Researcher: The target is a RanBP2-type domain-containing protein from Gammaproteobacteria, or possibly one domain of it. The site spans a helix and several loops.

Target sequence: MKLIYTNENRFLVSNIKNIIQNAGIEIFLKNEYVAGGAGGLSPFDTWLEVWVEKDADYDRAMQLINNLQTTKNAADWVCPVCNETNNASFDFCWQCQHEREK

Starting minibinder, 63 residues: GPSFEELLEMFLIRMNEEVDDPDVAEYYKKYRKAKSSSKRRRILLSFKRNQSGAFEEFLKRLQ

Computed backbone of the complex, before any changes:
Amino acid sequence: MKLIYTNENRFLVSNIKNIIQNAGIEIFLKNEYVAGGAGGLSPFDTWLEVWVEKDADYDRAMQLINNLQTTKNAADWVCPVCNETNNASFDFCWQCQHEREK
Amino acid sequence: GPSFEELLEMFLIRMNEEVDDPDVAEYYKKYRKAKSSSKRRRILLSFKRNQSGAFEEFLKRLQ
Repeated sequence: MKLIYTNENRFLVSNIKNIIQNAGIEIFLKNEYVAGGAGGLSPFDTWLEVWVEKDADYDRAMQLINNLQTTKNAADWVCPVCNETNNASFDFCWQCQHEREK
Repeated sequence: GPSFEELLEMFLIRMNEEVDDPDVAEYYKKYRKAKSSSKRRRILLSFKRNQSGAFEEFLKRLQ
């Protein structure tokens, strides 16, 4: 078992957990049930941690995490219907609701 | 209690307050600019889909 991701913000960790699980990698969580303060922040030694169950999945999991961090630089796109510029994270035009083509 | 759409709005606001992420800030900005209820709902549903793990965590903290 190896640690692949942790952060003080549980919202970020929970998103990574879902992405790795949806890729078919077995994971487990440490500190999932730690009582916290308001919001998603927690003290350092109680940070939510994502671990791979199988050491063999470590490199694939780390590659997925690295790819997510690099896709943050994806380019905006222009809606072909209304010419509105949309952030890469939108799979539809926020202005006219046209679905982004794949 | 709040409607599902109200929960989605609360979630977007909470994420914008607590997560330093340009994608979150962009969803919040566009949500604020959308004038029709259908555009607003579409933005909220897309945000929840893109932040599904965070939404699960948000729901846990409401209880």

Modeller: Every structure and effect here comes from comparing computed predictions, and none is measured. Binder helices 1 and 4 lie around target R10, F11 and N15, while helices 2 and 3 face a target loop bearing F90, F92 and W94. The starting sequence is our first working design.

Researcher: The first step is S46A, in helix 3, where the serine rests against target F92. What happens?

Modeller: Predicted affinity falls, so the mutation is dropped. Alanine only grazes target Q97, and binder Y27 loses its contacts with target S89. The serine hydroxyl may help seat the binder against this loop.

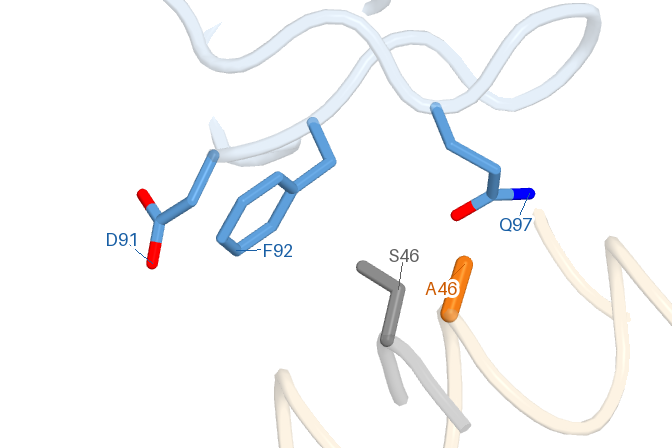
S46A, with the old side chain in gray, the new one in orange, and target D91, F92 and Q97 in blue. The close-ups each come from a single predicted structure, whose polar contacts are dashed; the description keeps to bonds found in a majority of the models.

Researcher: And Y27F? This helix 2 tyrosine lies against target S89 and F90 and hydrogen-bonds to the S89 backbone.

Modeller: It is predicted to be neutral and is not adopted. Phenylalanine gives up the hydrogen bond but touches both residues, suggesting that the ring matters more than its hydroxyl.

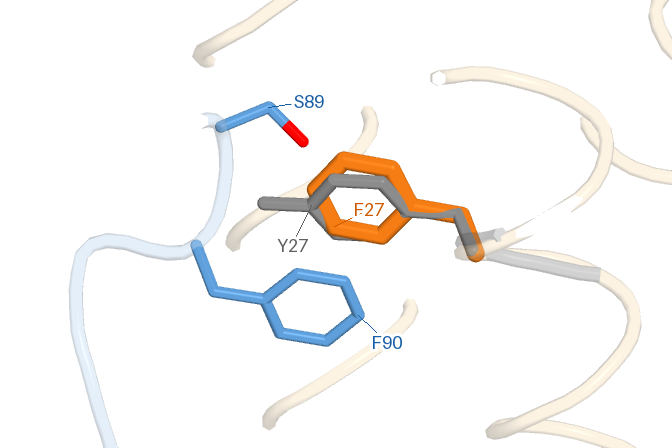
Y27F beside target S89 and F90.

Researcher: What about A54R, in helix 4? The alanine sits against target F11, and its backbone hydrogen-bonds to target N15.

Modeller: This is predicted to weaken binding greatly, so alanine stays. The variant cannot be placed reliably on the target. Where the backbone comes this close, there is probably no room for a long, charged side chain.

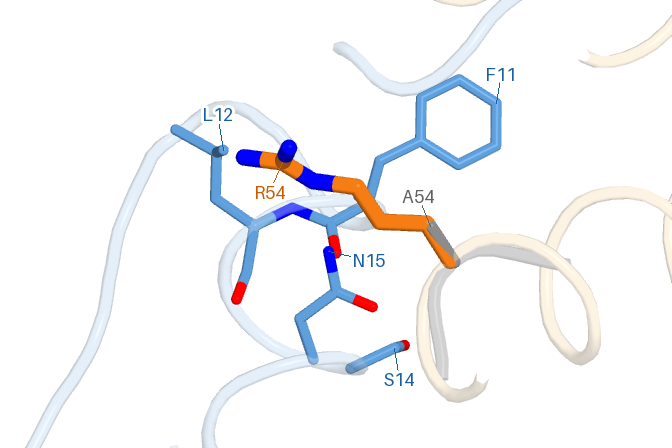
A54R laid onto the earlier design's pose, with target F11, L12, S14 and N15.

Researcher: Next is I43V+K60I. In helix 3, I43 touches target F92, and in helix 4, K60 forms a salt bridge with target E32.

Modeller: Predicted affinity holds about level, and the working design stands. Valine still reaches F92, while I60 has no lasting partner. The salt bridge may be dispensable, or offset by new contacts such as a hydrogen bond from binder S46 to target D91.

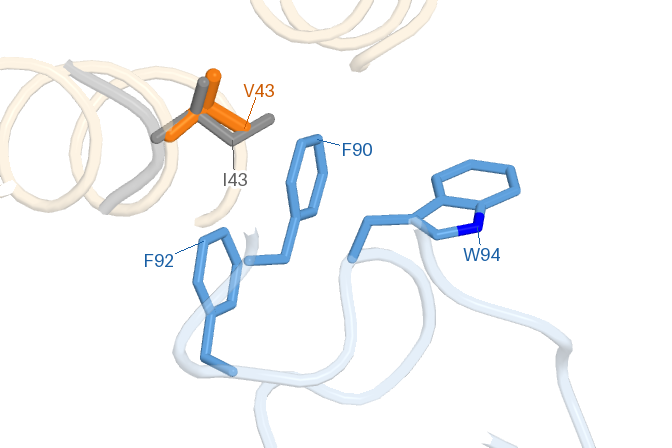
I43V with target F90, F92 and W94.

Researcher: How does E18V+R42M fare? In helix 1, E18 touches target F11 and G39, bonds to the G40 backbone, and uses its own backbone to bond to N9. In helix 3, R42 lies along target F92 and Q97, bonds to the Q97 backbone and pairs with E99.

Modeller: The pair is predicted to be strongly deleterious and is discarded. No dependable binding arrangement emerges. Both new side chains are nonpolar, so lost polar contacts are a plausible cause, but the two effects cannot be separated.

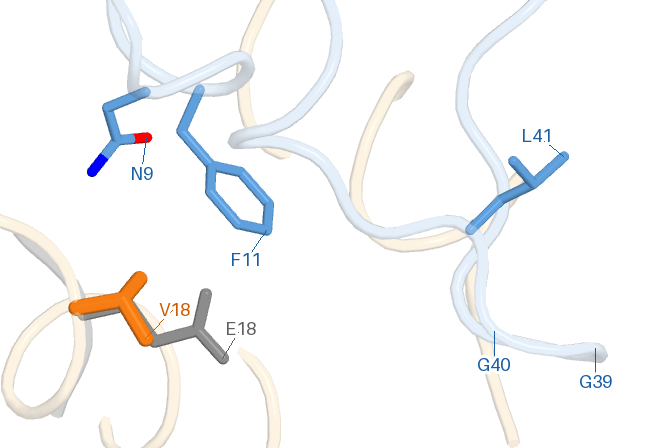
E18V among target N9, F11, G39, G40 and L41.

Researcher: What about R42K alone, at the arginine that meets target F92, Q97 and E99?

Modeller: The predicted effect is neutral, so arginine remains. Lysine reproduces the packing, the hydrogen bond and the salt bridge. A long side chain with a positive tip seems sufficient here.

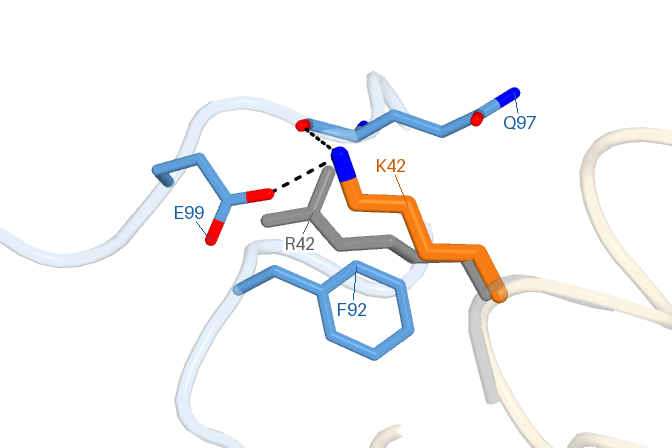
R42K alongside target F92, Q97 and E99.

Researcher: Then Q51L, in the loop before helix 4, where glutamine hydrogen-bonds to target N15.

Modeller: It is predicted to weaken binding and is set aside. Leucine touches N15 but cannot hydrogen-bond to it, and binder E56 loses its salt bridge with target K17. The new packing apparently does not repay those losses.

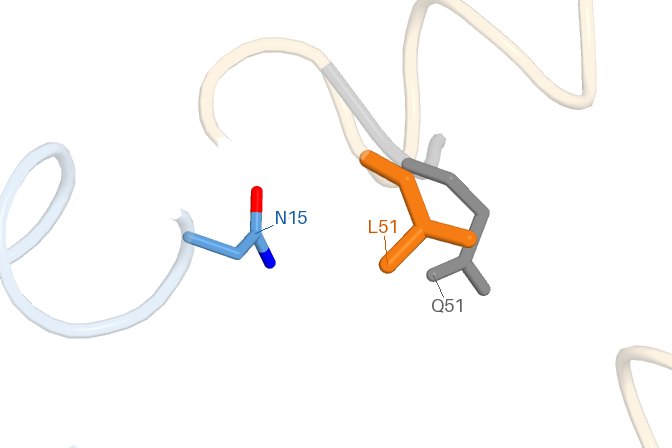
Q51L next to target N15.

Researcher: And E26M+E57I? In helix 2, E26 touches target N87. In helix 4, E57 lies against target R10 and F11, with a salt bridge to R10 and a hydrogen bond to S14.

Modeller: Predicted affinity falls steeply, and neither mutation is kept. The binder's position becomes too uncertain to read contacts. Leaving target R10 without its acidic partner could be responsible, though E26M may contribute.

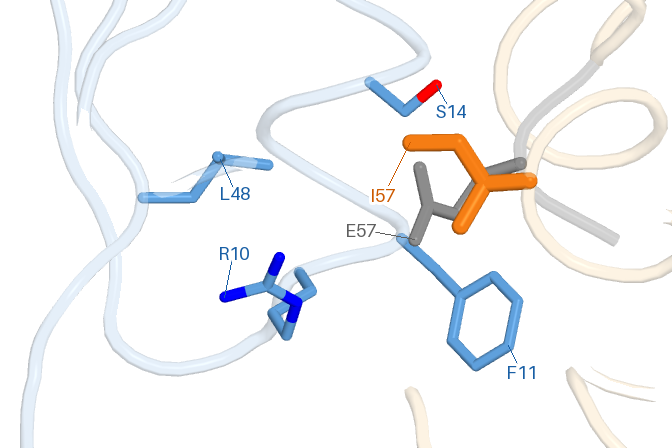
E57I with target R10, F11, S14 and L48.

Researcher: The next step is E18I+D23H. Binder E18 contacts target N9, F11, G39 and G40, while D23, in helix 2, pairs with target K72 and touches S89.

Modeller: Together they are predicted to weaken binding severely, so the working design is unchanged. Again there is no trustworthy placement. Removing two carboxylates may cost polar contacts on both sides of the site, but neither mutation can be singled out.

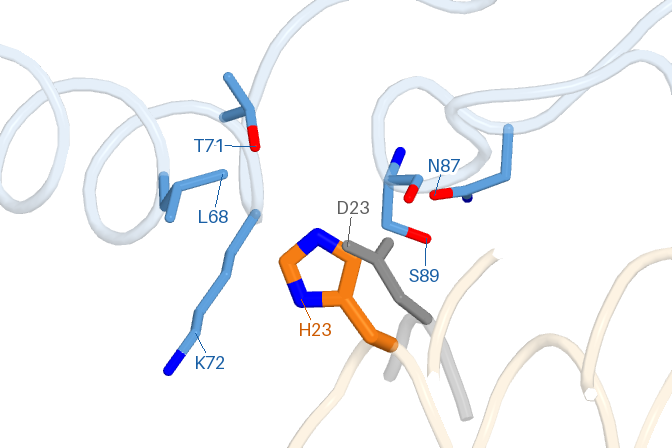
D23H near target K72, N87 and S89.

Researcher: What of Y27F+R61Q? Binder Y27 contacts target S89 and F90. In helix 4, R61 hydrogen-bonds to the backbone of target G37 and G39 and sits near target R10.

Modeller: Predicted affinity rises, and both mutations enter the working design. F27 rests on F90, while Q61 only brushes target R10 and F11. Since Y27F alone is neutral, R61Q is the likelier source of the gain, perhaps because it removes a positive charge repelled by R10.

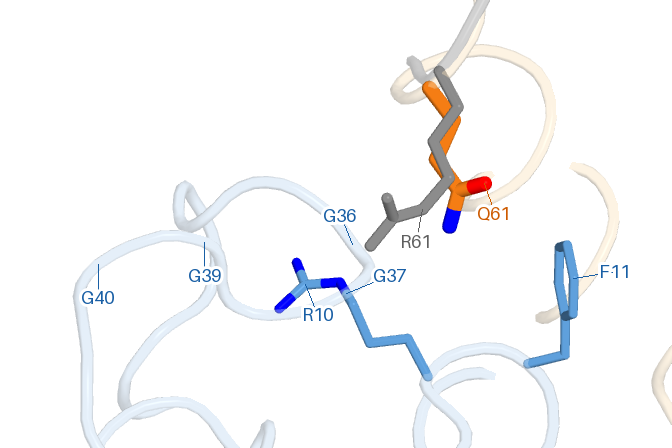
R61Q with target R10, F11, G37 and G39.

Researcher: From there, Q51W replaces the loop glutamine that hydrogen-bonds to target N15.

Modeller: That is predicted to be beneficial, and it is carried forward. Tryptophan lies against both N15 and L12 of the target. Given the leucine result, hydrophobicity alone is an unlikely explanation. The broad ring probably helps by reaching L12, which leucine does not.

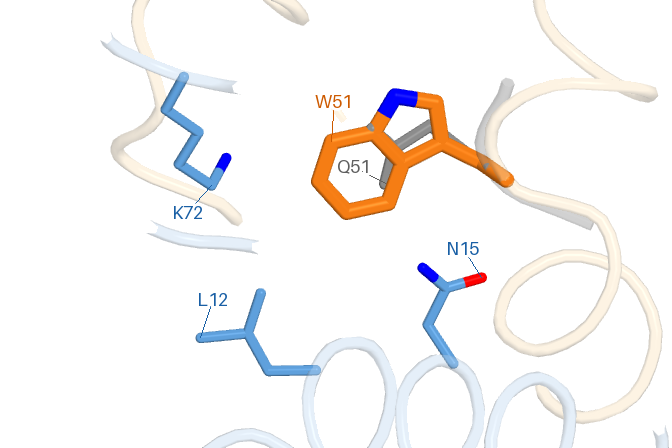
Q51W beside target L12, N15 and K72.

Researcher: How about D23F+R42Q? Binder D23 now touches target S89, and R42 still engages target F92, Q97 and E99.

Modeller: This is predicted to be highly deleterious and is not retained. F23 meets target F90, but Q42 merely skims target W94, Q95 and Q97. Salt bridges to target E99 and K72 disappear, and the binder seems to shift along the loop. Losing the positive charge at position 42 would fit the earlier steps, although D23F could also be responsible.

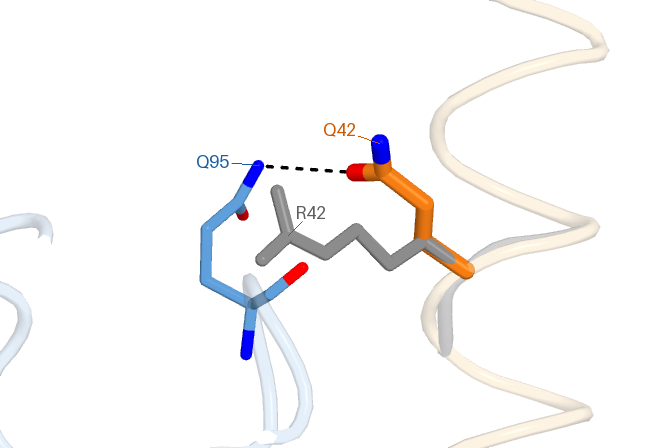
R42Q near target Q95, with the old binder laid onto the new pose.

Researcher: Next comes R14H+F27I. In helix 1, R14 rests on target F11, while binder F27 covers target S89 and F90.

Modeller: Predicted affinity falls a long way, so both are dropped. H14 still touches F11 and I27 touches F90, but binder E18 and V19 lose contact with F11. The altered shapes may disturb how the binder sits, and either mutation could be the cause.

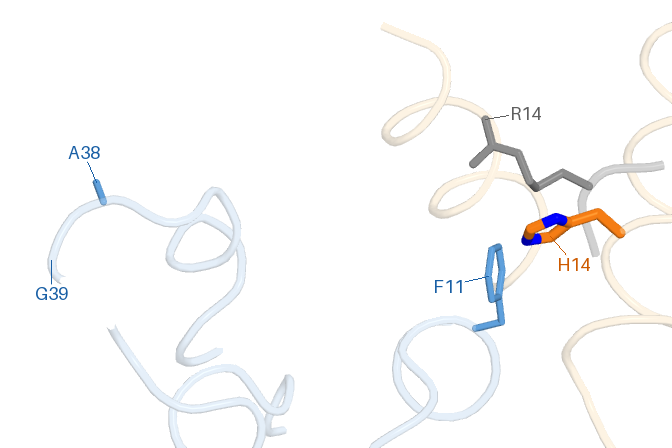
R14H with target F11, A38 and G39.

Researcher: And A34Q+R49K? In the loop after helix 2, A34 hardly reaches target W94. In helix 3, R49 forms a salt bridge with target D91.

Modeller: The pair is predicted to strengthen binding and joins the working design. Q34 hydrogen-bonds to the W94 backbone, K49 keeps the salt bridge, and binder N50 regains a bond to the backbone of target S89. Glutamine's longer reach is a plausible reason, but neither mutation is seen alone.

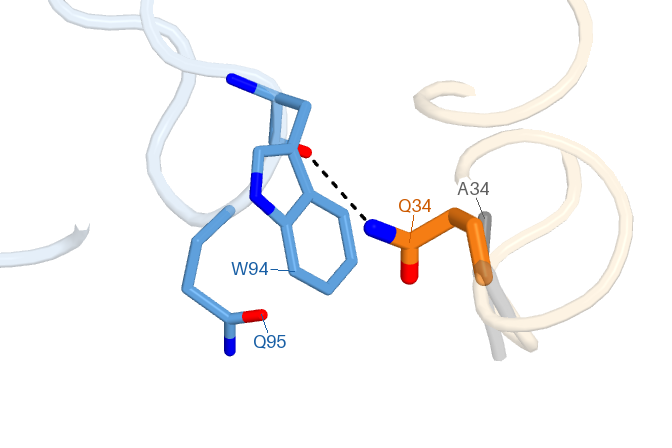
A34Q next to target W94 and Q95.

Researcher: What does E26I+E57N do? Binder E26 touches target N87, and E57 contacts target R10, F11 and S14.

Modeller: It is predicted to weaken binding sharply, so both glutamates stay. I26 still touches N87, whereas N57 only rests against S14, without the salt bridge or hydrogen bond. This again suggests that R10 needs an acidic partner, although position 26 changes both times as well.

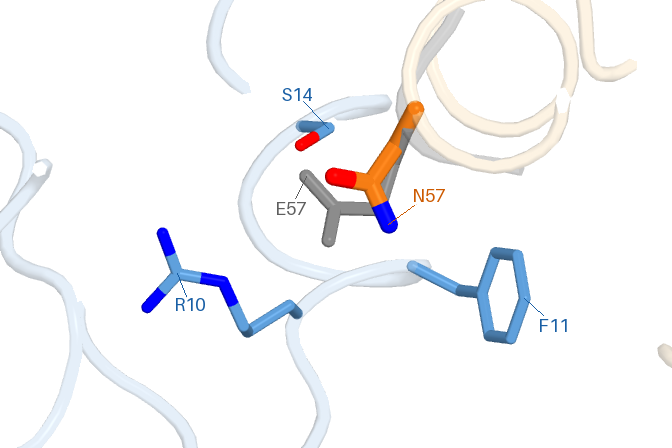
E57N facing target R10, F11 and S14.

Researcher: Then A54M+F58K, both in helix 4. A54 is close against target F11 and N15, and F58 has only a glancing contact with F11.

Modeller: A large fall in predicted affinity rules the pair out. M54 lies against target S14 and N15, K58 finds no stable contact, and binder R14 and M15 come away from F11. As with arginine, bulk at position 54 may push the binder out of place, though the lysine could also disrupt the binder's own packing.

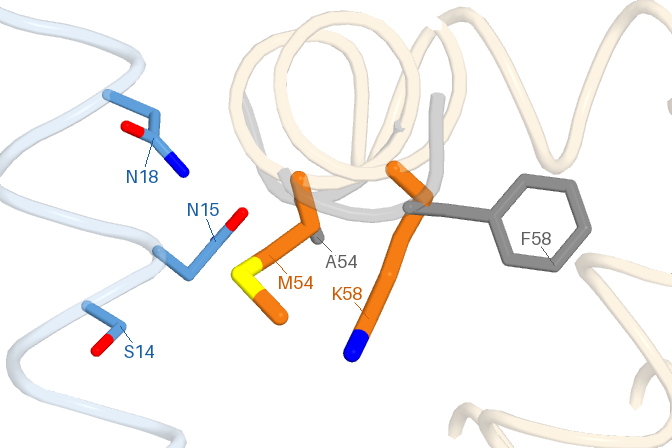
A54M+F58K with target S14, N15 and N18, the old binder laid onto the new pose.

Researcher: What about E18T? The glutamate touches target F11 and G39 and has hydrogen bonds with N9 and G40.

Modeller: It is predicted to be neutral, and glutamate is retained. Threonine keeps only the bond from its backbone to N9, so the glutamate's side-chain contacts look dispensable. The earlier losses with valine and isoleucine may therefore reflect their nonpolar character or their partner mutations.

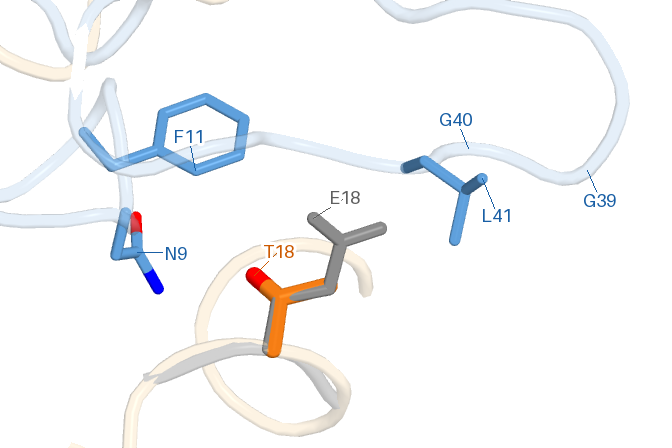
E18T among target N9, F11, G39, G40 and L41.

Researcher: And E18D+S38R? Binder E18 has those same contacts, and S38, in helix 3, now only grazes target Q97.

Modeller: Predicted affinity is essentially unchanged, and neither is adopted. D18 keeps the backbone bond to target N9 and touches F11, while R38 makes little more of Q97 than serine does. A shorter polar residue again seems acceptable at position 18.

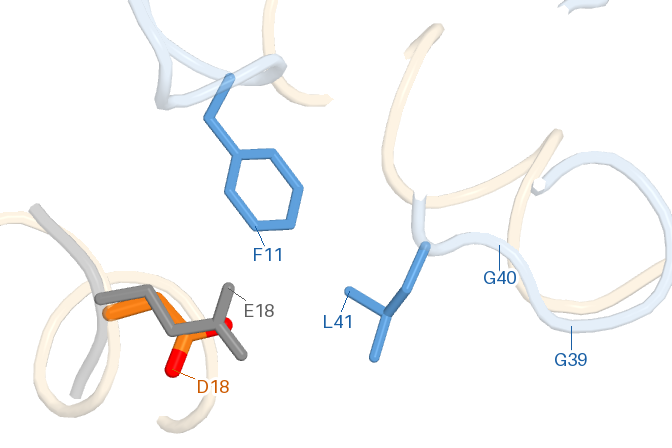
E18D beside target F11, G39, G40 and L41.

Researcher: Which design comes out best overall?

Modeller: The one carrying Y27F+A34Q+R49K+Q51W+R61Q. It is predicted to bind far better than the start, and its interface is modelled with confidence.

Final sequence: GPSFEELLEMFLIRMNEEVDDPDVAEFYKKYRKQKSSSKRRRILLSFKKNWSGAFEEFLKQLQ

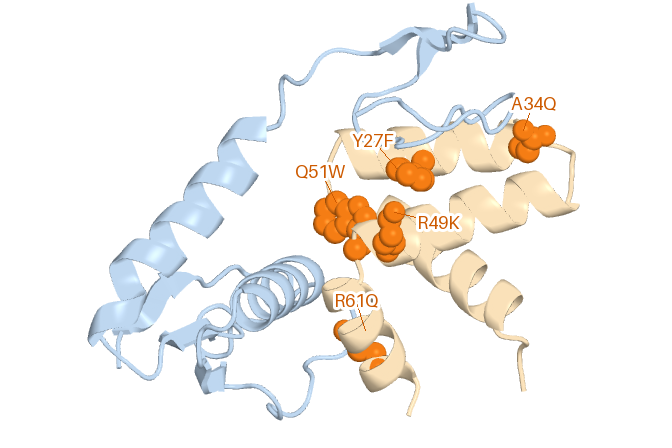
The final complex, with the target in pale blue, the binder in pale orange, and side chains that differ from the start as orange spheres.

Researcher: So what does this target want from a binder?

Modeller: At the target helix, the predictions favor enclosing F11 with binder R14, M15, V19 and a small residue at 54, whose backbone bonds to target N15. They favor tryptophan at 51 to span target L12 and N15, glutamate at 57 facing target R10, and uncharged glutamine at 61 nearby. Binder position 18 accepts glutamate, aspartate or threonine.

Along the target's aromatic loop, they favor an aromatic ring at 27 against F90, serine at 46 against F92, arginine or lysine at 42 and 49 for E99 and D91, and glutamine at 34 reaching the W94 backbone.

They disfavor bulk at 54, leucine at 51 and alanine at 46. Removing the charge at 23, 26, 42 or 57, or making R14H or F27I, also looks risky, though that evidence comes only from paired mutations.